The target is a DUF4224 domain-containing protein from Comamonas.

Target sequence: MSTFLTPDEIRELTGIARGKAGKTREMLQAAALRTMKIPFYLNAVGRPIVTRHSIEGQAIPEVSTATWEPAFSHG

Starting binder: QSSYRSATRIVLDKNGNPVTLHIEEEDGDVELNAYDKDGKELFQIEVPGSKAAARELVRQLKEALKDPEERAYLGPVDGGVLASALALADAFLQ

Co-folded model of the target and the binder:
Amino acid sequence: MSTFLTPDEIRELTGIARGKAGKTREMLQAAALRTMKIPFYLNAVGRPIVTRHSIEGQAIPEVSTATWEPAFSHG
Amino acid sequence: QSSYRSATRIVLDKNGNPVTLHIEEEDGDVELNAYDKDGKELFQIEVPGSKAAARELVRQLKEALKDPEERAYLGPVDGGVLASALALADAFLQ
Repeated sequence: MSTFLTPDEIRELTGIARGKAGKTREMLQAAALRTMKIPFYLNAVGRPIVTRHSIEGQAIPEVSTATWEPAFSHG
Repeated sequence: QSSYRSATRIVLDKNGNPVTLHIEEEDGDVELNAYDKDGKELFQIEVPGSKAAARELVRQLKEALKDPEERAYLGPVDGGVLASALALADAFLQ
């Protein structure tokens, strides 16, 4: 079980798949996390990092429950 | 009746350059920012309204620093600076 949510899970959690109106996808995702009261670490390249524990009990797509594969590579 | 507190700590990165660590709490929301010598933001930790969630995020980031695969997920960061930031957060959150 991965400690941190994958980029796909962040997209599903926030509902934000792309940037708009001069704001990057990552900026919009961070703003959504703040509004949702979800803790995050924002790294030097602007990507929000969220731990799985922070969202425990929230509805997350369980598409990976049976075949979960970690997605925390640098690529 | 609002509440507010903050703390600032200056640490050195591996090259001897100063990094400013600023942590604040306002109405239960905790934010930590790290700035380089030129004022550019290096990273941020954002924790709205839950001290327990803040402690857990800090704990998991500390563990990520010790695990090469998880460390890579955090992106480019001076590990000593981040470790110092997490120690400041621990002290602040008690």

Every structure and every effect on binding described here comes from computation, not experiment.

## Step 1: position 47

Binder valine 47, a strand residue resting against target Pro39, is mutated to serine. Predicted binding is much stronger, and this variant becomes the parent sequence. Ser47 still touches Pro39, while binder Pro48 shifts toward target Arg34, and binder Leu74 gains contact with target Ile49 and a backbone hydrogen bond to target Asn43. The smaller side chain may let the whole binder settle differently.

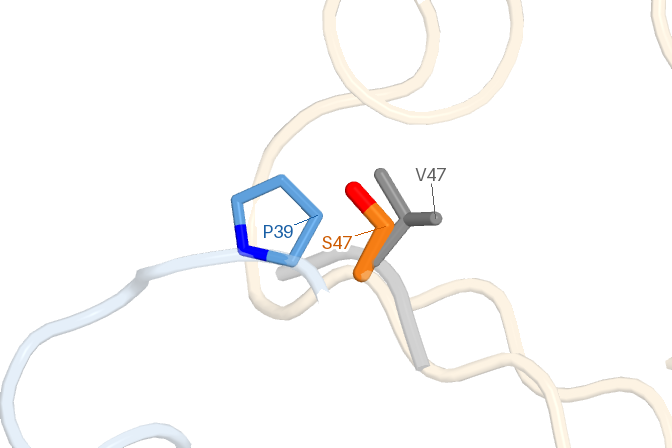
Valine 47 to serine beside target Pro39, with the old side chain gray, the new one orange and the target blue. Only one of the repeated predictions is pictured each time, with dashes for its possible hydrogen bonds; some don't hold up in repeat predictions, and the text doesn't count them.

## Step 2: positions 48 and 64

The mutations are proline 48 to leucine and alanine 64 to tyrosine. The proline touches target Arg34 and Lys37, the alanine target Phe4. The pair is computed to be unfavorable and is dropped. Leu48 keeps only Arg34, and Tyr64 still meets Phe4. Lost loop rigidity or added bulk could be responsible.

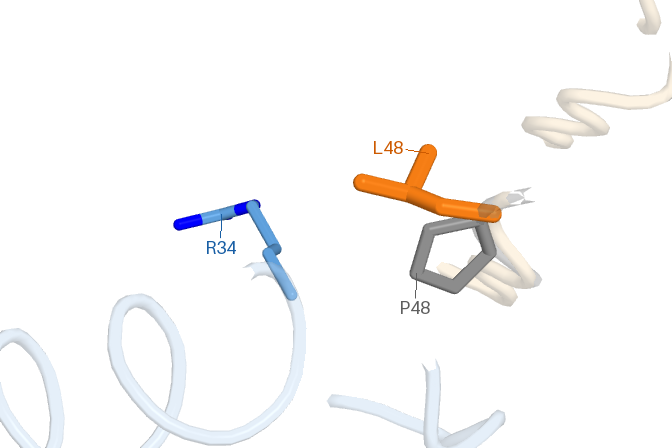
Proline 48 to leucine near target Arg34, with the old binder overlaid on the new pose.

## Step 3: position 61

Leucine 61, on the binder's first helix against target Phe4 and Tyr41, changes to tyrosine. Predicted affinity decreases sharply, so leucine stays. Tyr61 adds hydrogen bonds to the target backbone at Tyr41 and Ile49, but binder Leu57 leaves target Phe40 and binder Leu74 loses its backbone hydrogen bond. The ring probably crowds this site.

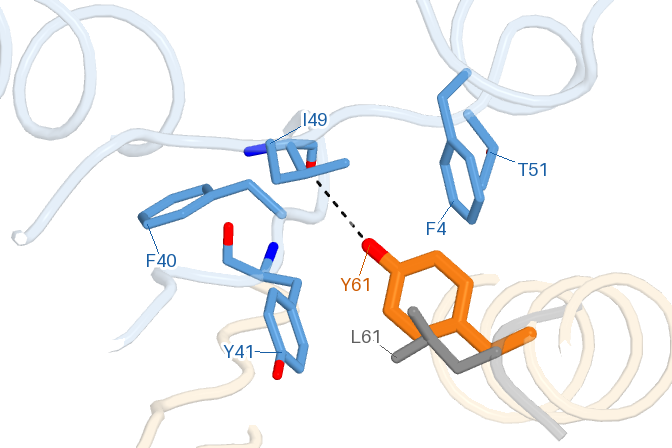
Leucine 61 to tyrosine among target Phe4, Phe40, Tyr41, Ile49 and Thr51.

## Step 4: positions 44 and 61

This step pairs glutamine 44 to leucine with leucine 61 to isoleucine. Gln44 bonds backbone to backbone with target Leu42, and Leu61 touches target Phe4 and Tyr41. The combination is predicted to be neutral and is not kept. Leu44 adds packing against target Leu42, while Ile61 retains only Tyr41. Both may be tolerated, or their effects may cancel.

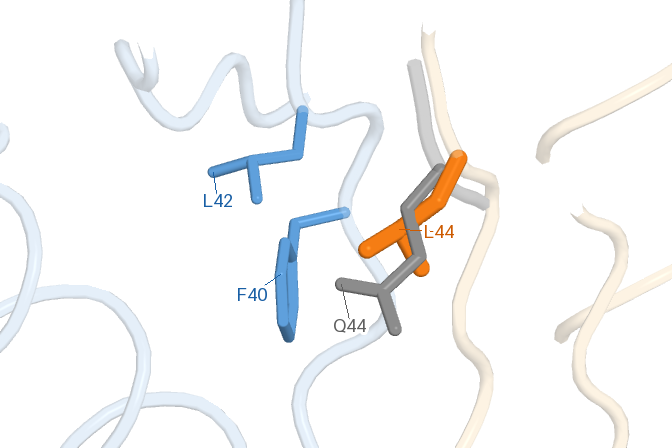
Glutamine 44 to leucine with target Phe40 and Leu42.

## Step 5: positions 46 and 73

Glutamate 46 to glycine accompanies tyrosine 73 to lysine. Glu46 forms a salt bridge with target Arg34 and pairs with target Phe40; Tyr73 touches target Phe4 and Ile49 and hydrogen-bonds to Leu5 and Arg47. Predicted binding is essentially unchanged, and the parent sequence stands. Gly46 keeps the backbone pairing, and Lys73 touches Phe4 and bonds to target Ser2. Binder Gln44 picks up Arg34, perhaps compensating for the lost bridge.

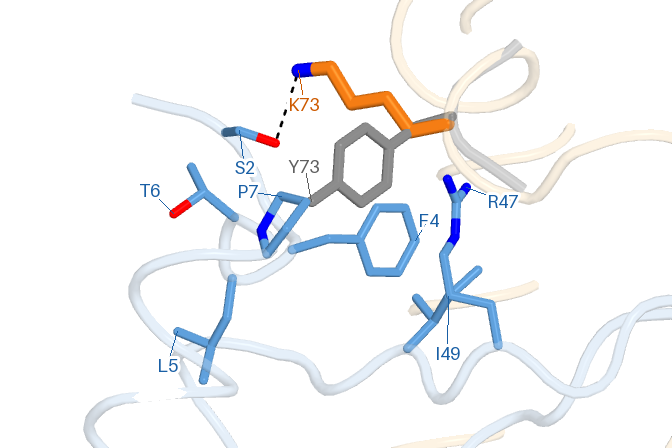
Tyrosine 73 to lysine with target Ser2, Phe4, Leu5, Thr6, Pro7, Arg47 and Ile49.

## Step 6: positions 46 and 74

Glutamate 46, the partner of target Arg34, changes to aspartate, and leucine 74, which covers target Phe4, Tyr41 and Ile49, to lysine. This variant is predicted to bind more weakly and is set aside. Asp46 preserves the salt bridge, but Lys74 only grazes target Asn43. Lost hydrophobic packing is the likelier cause.

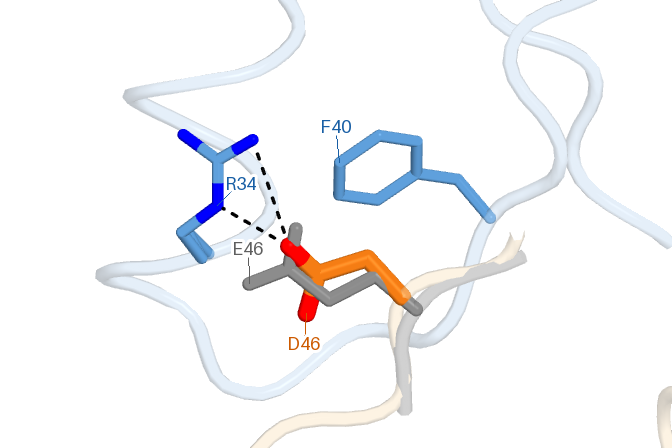
Glutamate 46 to aspartate beside target Arg34 and Phe40.

## Step 7: positions 45 and 82

Here the mutations are isoleucine 45 to tryptophan and leucine 82 to lysine. Ile45 brushes target Phe40 and Tyr41, and Leu82 lies against that tyrosine. They are predicted to be strongly deleterious and are discarded. The complex cannot be modelled with confidence, so contacts offer no explanation.

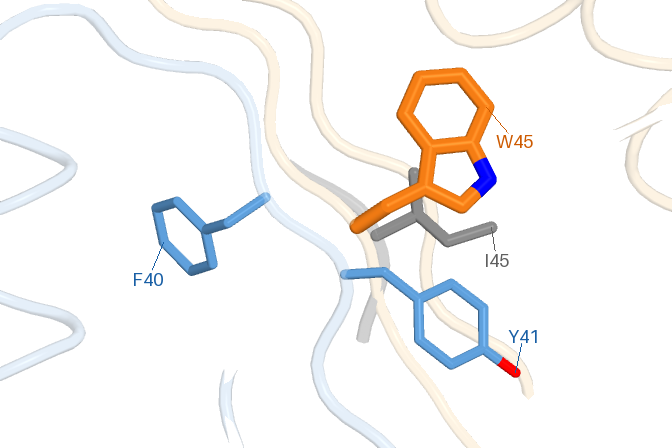
Isoleucine 45 to tryptophan with target Phe40 and Tyr41.

## Step 8: positions 41 and 60

Glutamate 41 to phenylalanine comes with glutamine 60 to glutamate. Binder Glu41, in a loop, has no steady target contact, while Gln60 hydrogen-bonds to target Thr51. Predicted affinity increases, and both mutations join the parent sequence. Phe41 lies on target Leu42 and Ala44; Glu60 keeps its bond and reaches target His53. The new nonpolar contact plausibly helps, though neither mutation is tested alone.

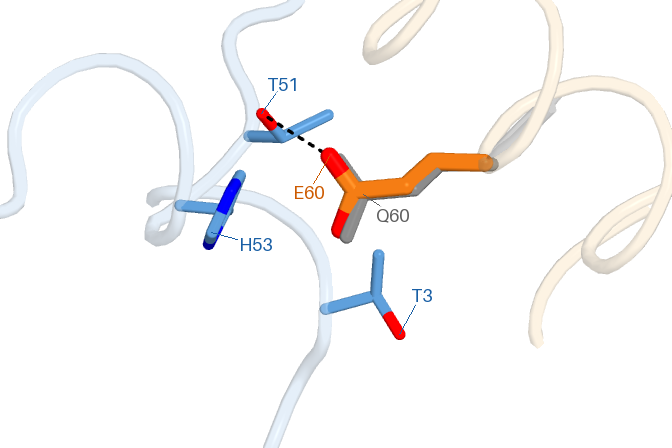
Glutamine 60 to glutamate near target Thr3, Thr51 and His53.

## Step 9: positions 44 and 61

Glutamine 44, paired with the backbone of target Leu42, changes to tyrosine, and leucine 61, against target Phe4 and Tyr41, to phenylalanine. Predicted binding is far weaker, and neither is kept. Tyr44 adds packing with target Phe40 and Leu42, and Phe61 reaches target Thr51. As in step 3, a ring at 61 may be too large, although Tyr44 could contribute.

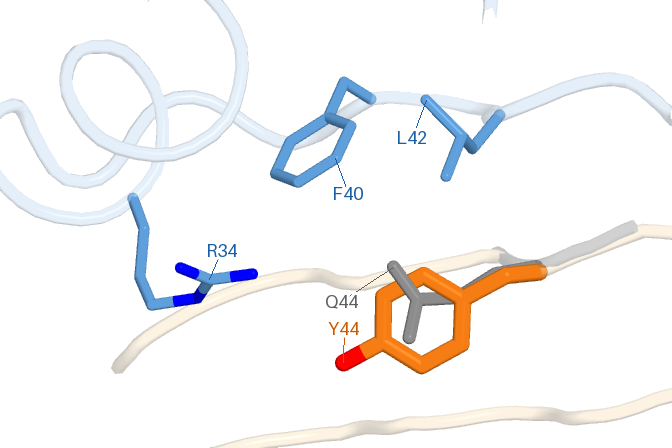
Glutamine 44 to tyrosine with target Arg34, Phe40 and Leu42.

## Step 10: positions 46 and 57

Glutamate 46 to aspartate is now combined with leucine 57 to serine. Glu46 bridges to target Arg34, and Leu57 sits against target Pro39 and Phe40. The result is computed to be highly unfavorable, leaving the parent sequence in place. Asp46 holds its contacts, whereas Ser57 hardly reaches Pro39, which suggests that the missing leucine is the main cost.

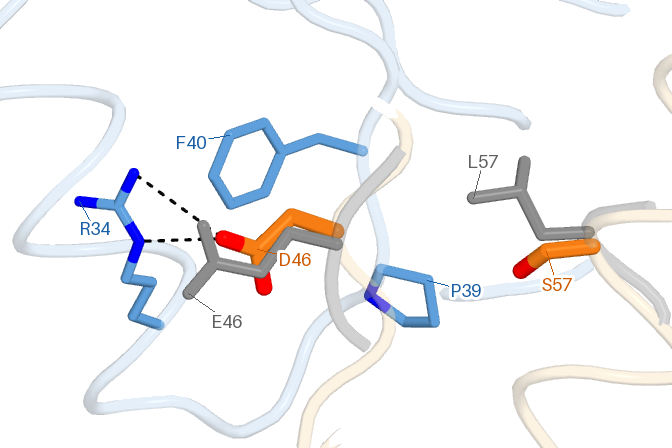
Glutamate 46 to aspartate and leucine 57 to serine near target Arg34, Pro39 and Phe40, with the old binder overlaid on the new pose.

## Step 11: position 46

Glutamate 46, which contacts target Arg34 and Phe40, is mutated to proline. Predicted affinity stays about level, and glutamate is retained. Pro46 touches both residues and keeps the backbone bond to Phe40. Binder Glu31 and Asp29 form salt bridges with target Arg34 and Lys37 respectively, so the charge at 46 appears replaceable.

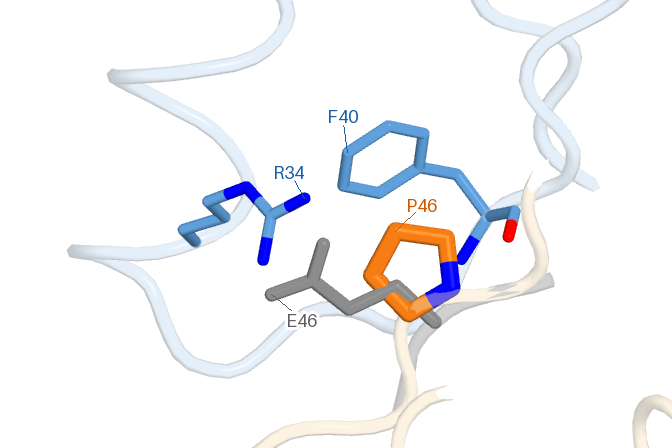
Glutamate 46 to proline beside target Arg34 and Phe40.

## Step 12: positions 44 and 73

The mutations are glutamine 44 to arginine and tyrosine 73 to lysine. Gln44 pairs with target Leu42, and Tyr73 contacts target Phe4, Leu5, Arg47 and Ile49. The variant is predicted to bind more tightly and becomes the parent sequence. Arg44 lies along target Leu42, despite the nearby positive charge of target Arg34. Lys73 bonds to target Ser2, and binder Glu70 gains a bond to the backbone of target Thr3. Either site could supply the benefit; Lys73 was also part of the neutral pair in step 5.

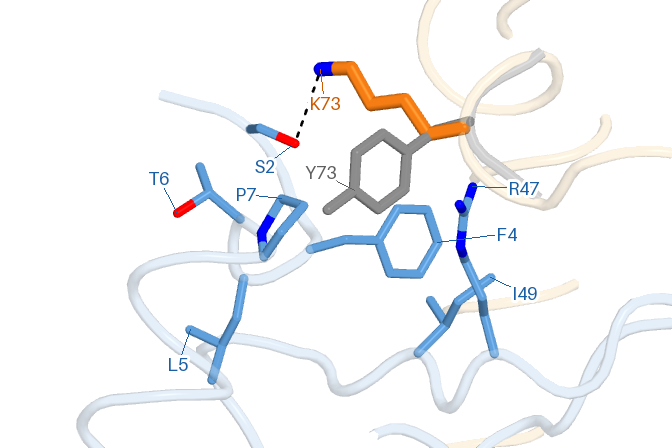
Tyrosine 73 to lysine among target Ser2, Phe4, Leu5, Thr6, Pro7, Arg47 and Ile49.

## Step 13: positions 64 and 70

Alanine 64 to asparagine is paired with glutamate 70 to asparagine. Ala64 touches target Phe4, and Glu70 hydrogen-bonds to target Ser2 and Thr3. The pair is predicted to be deleterious and is dropped. Asn64 still meets Phe4, Asn70 bonds only to Thr3, and binder Leu61 and Leu82 leave target Tyr41. Both lost hydrogen bonds and looser packing may matter.

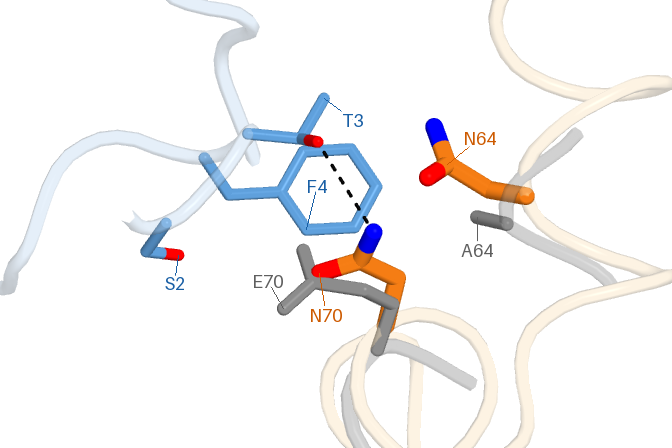
Glutamate 70 to asparagine and alanine 64 to asparagine with target Ser2, Thr3 and Phe4.

## Step 14: positions 70 and 82

Glutamate 70, bonded to target Ser2 and Thr3, changes to tryptophan, and leucine 82, against target Tyr41, to alanine. Predicted affinity decreases greatly, so the parent sequence stands. Trp70 trades the hydrogen bonds for contact with target Phe4, and Ala82 has no steady partner. Either loss could explain the drop.

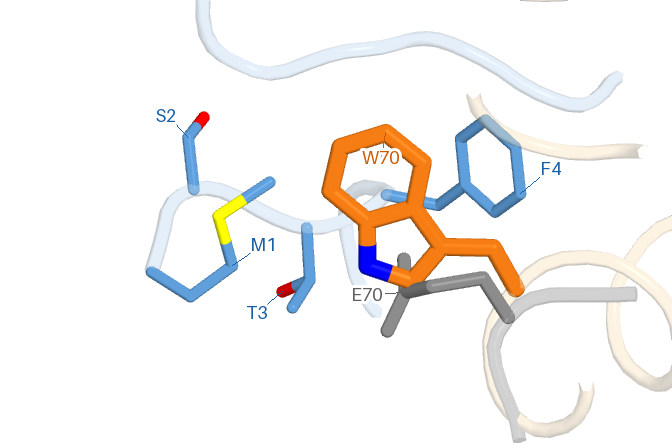
Glutamate 70 to tryptophan near target Met1, Ser2, Thr3 and Phe4.

## Step 15: position 77

Valine 77, a loop residue that just brushes target Tyr41, is mutated to serine. This is predicted to be neutral and is not carried forward. Ser77 is equally peripheral, which probably explains the indifference.

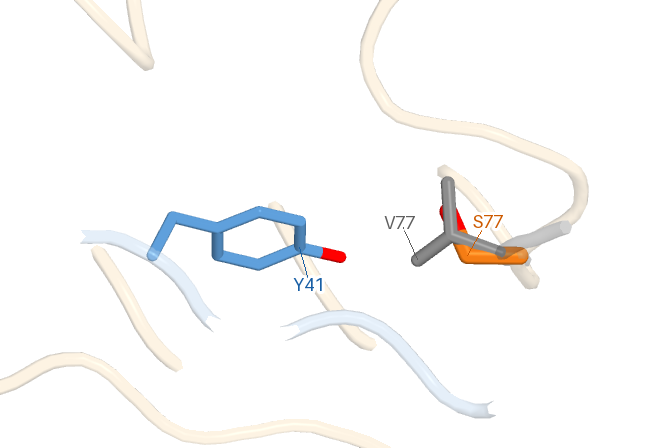
Valine 77 to serine beside target Tyr41.

## Step 16: positions 56 and 74

This step combines glutamate 56 to histidine with leucine 74 to histidine. Glu56 touches target His53, and Leu74 covers target Phe4, Tyr41 and Ile49. Predicted binding is weaker, and both are discarded. His56 keeps its contact, but His74 loses Ile49 and binder Leu82 leaves Tyr41. As in step 6, a more polar residue at 74 seems a poor match.

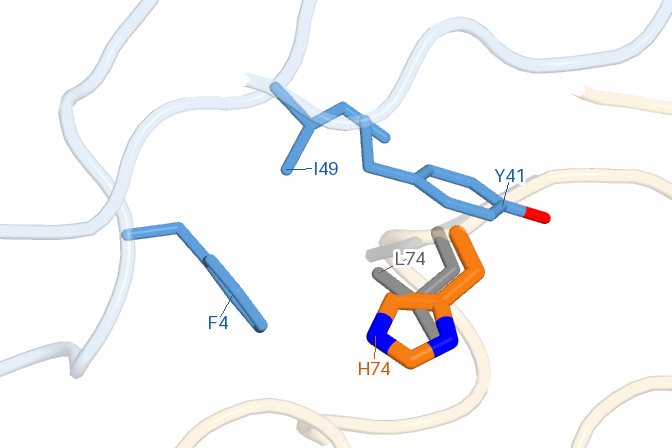
Leucine 74 to histidine with target Phe4, Tyr41 and Ile49, the old binder overlaid on the new pose.

## Step 17: positions 42 and 60

Binder leucine 42 changes to aspartate and glutamate 60 to threonine. The leucine pairs with the backbone of target Ala44, and Glu60 contacts target Thr3, Thr51 and His53. Predicted affinity hardly moves, and the parent sequence is kept. Asp42 preserves the backbone bond, while Thr60 touches target Phe4 and Thr51 without a hydrogen bond. Neither replaced side chain appears essential.

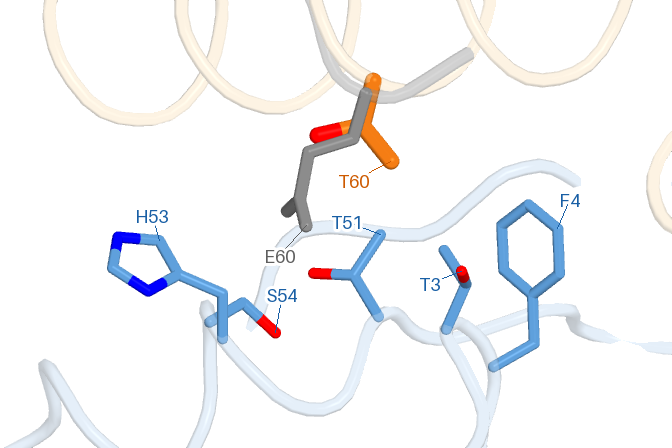
Glutamate 60 to threonine among target Thr3, Phe4, Thr51, His53 and Ser54.

## The resulting design

The best design comes from step 12 and is predicted to bind far more tightly than the starting binder. It carries glutamate 41 to phenylalanine, glutamine 44 to arginine, valine 47 to serine, glutamine 60 to glutamate and tyrosine 73 to lysine.

Final binder: QSSYRSATRIVLDKNGNPVTLHIEEEDGDVELNAYDKDGKFLFRIESPGSKAAARELVRELKEALKDPEERAKLGPVDGGVLASALALADAFLQ

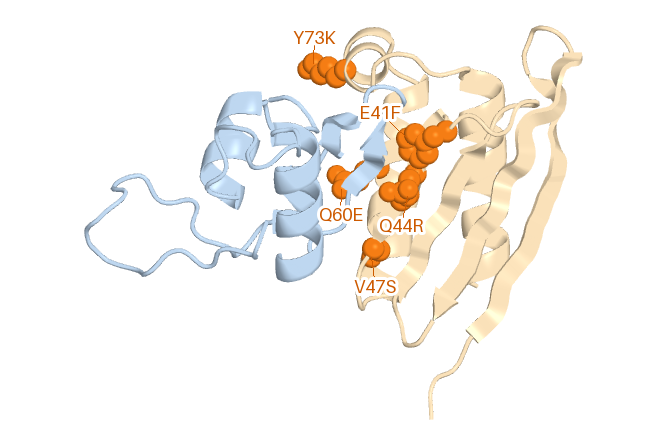
The whole final complex, with the target pale blue, the binder pale orange and side chains that differ from the start as orange spheres.

## What the target wants

The predictions favor a binder strand whose positions 42, 44 and 46 pair with the backbone of target Ala44, Leu42 and Phe40. That pairing survives varied side chains, and the salt bridge from 46 is dispensable. Beside it, serine is strongly preferred to valine at 47, the only gain traced to a single mutation. Phe41 with Glu60, and Arg44 with Lys73, are favored as binder pairs.

They also favor leucines at binder positions 57, 61, 74 and 82, covering the target surface formed by Phe4, Pro39, Phe40, Tyr41 and Ile49. At its rim, the preferred design has a small alanine at 64, with Glu70 and Lys73 hydrogen-bonding to the target's N-terminal residues.

The clearest thing to avoid is an aromatic ring at 61, even one that adds hydrogen bonds. The predictions also disfavor polar or smaller replacements for the other three leucines, and the loss of Glu70, although that evidence comes entirely from paired mutations.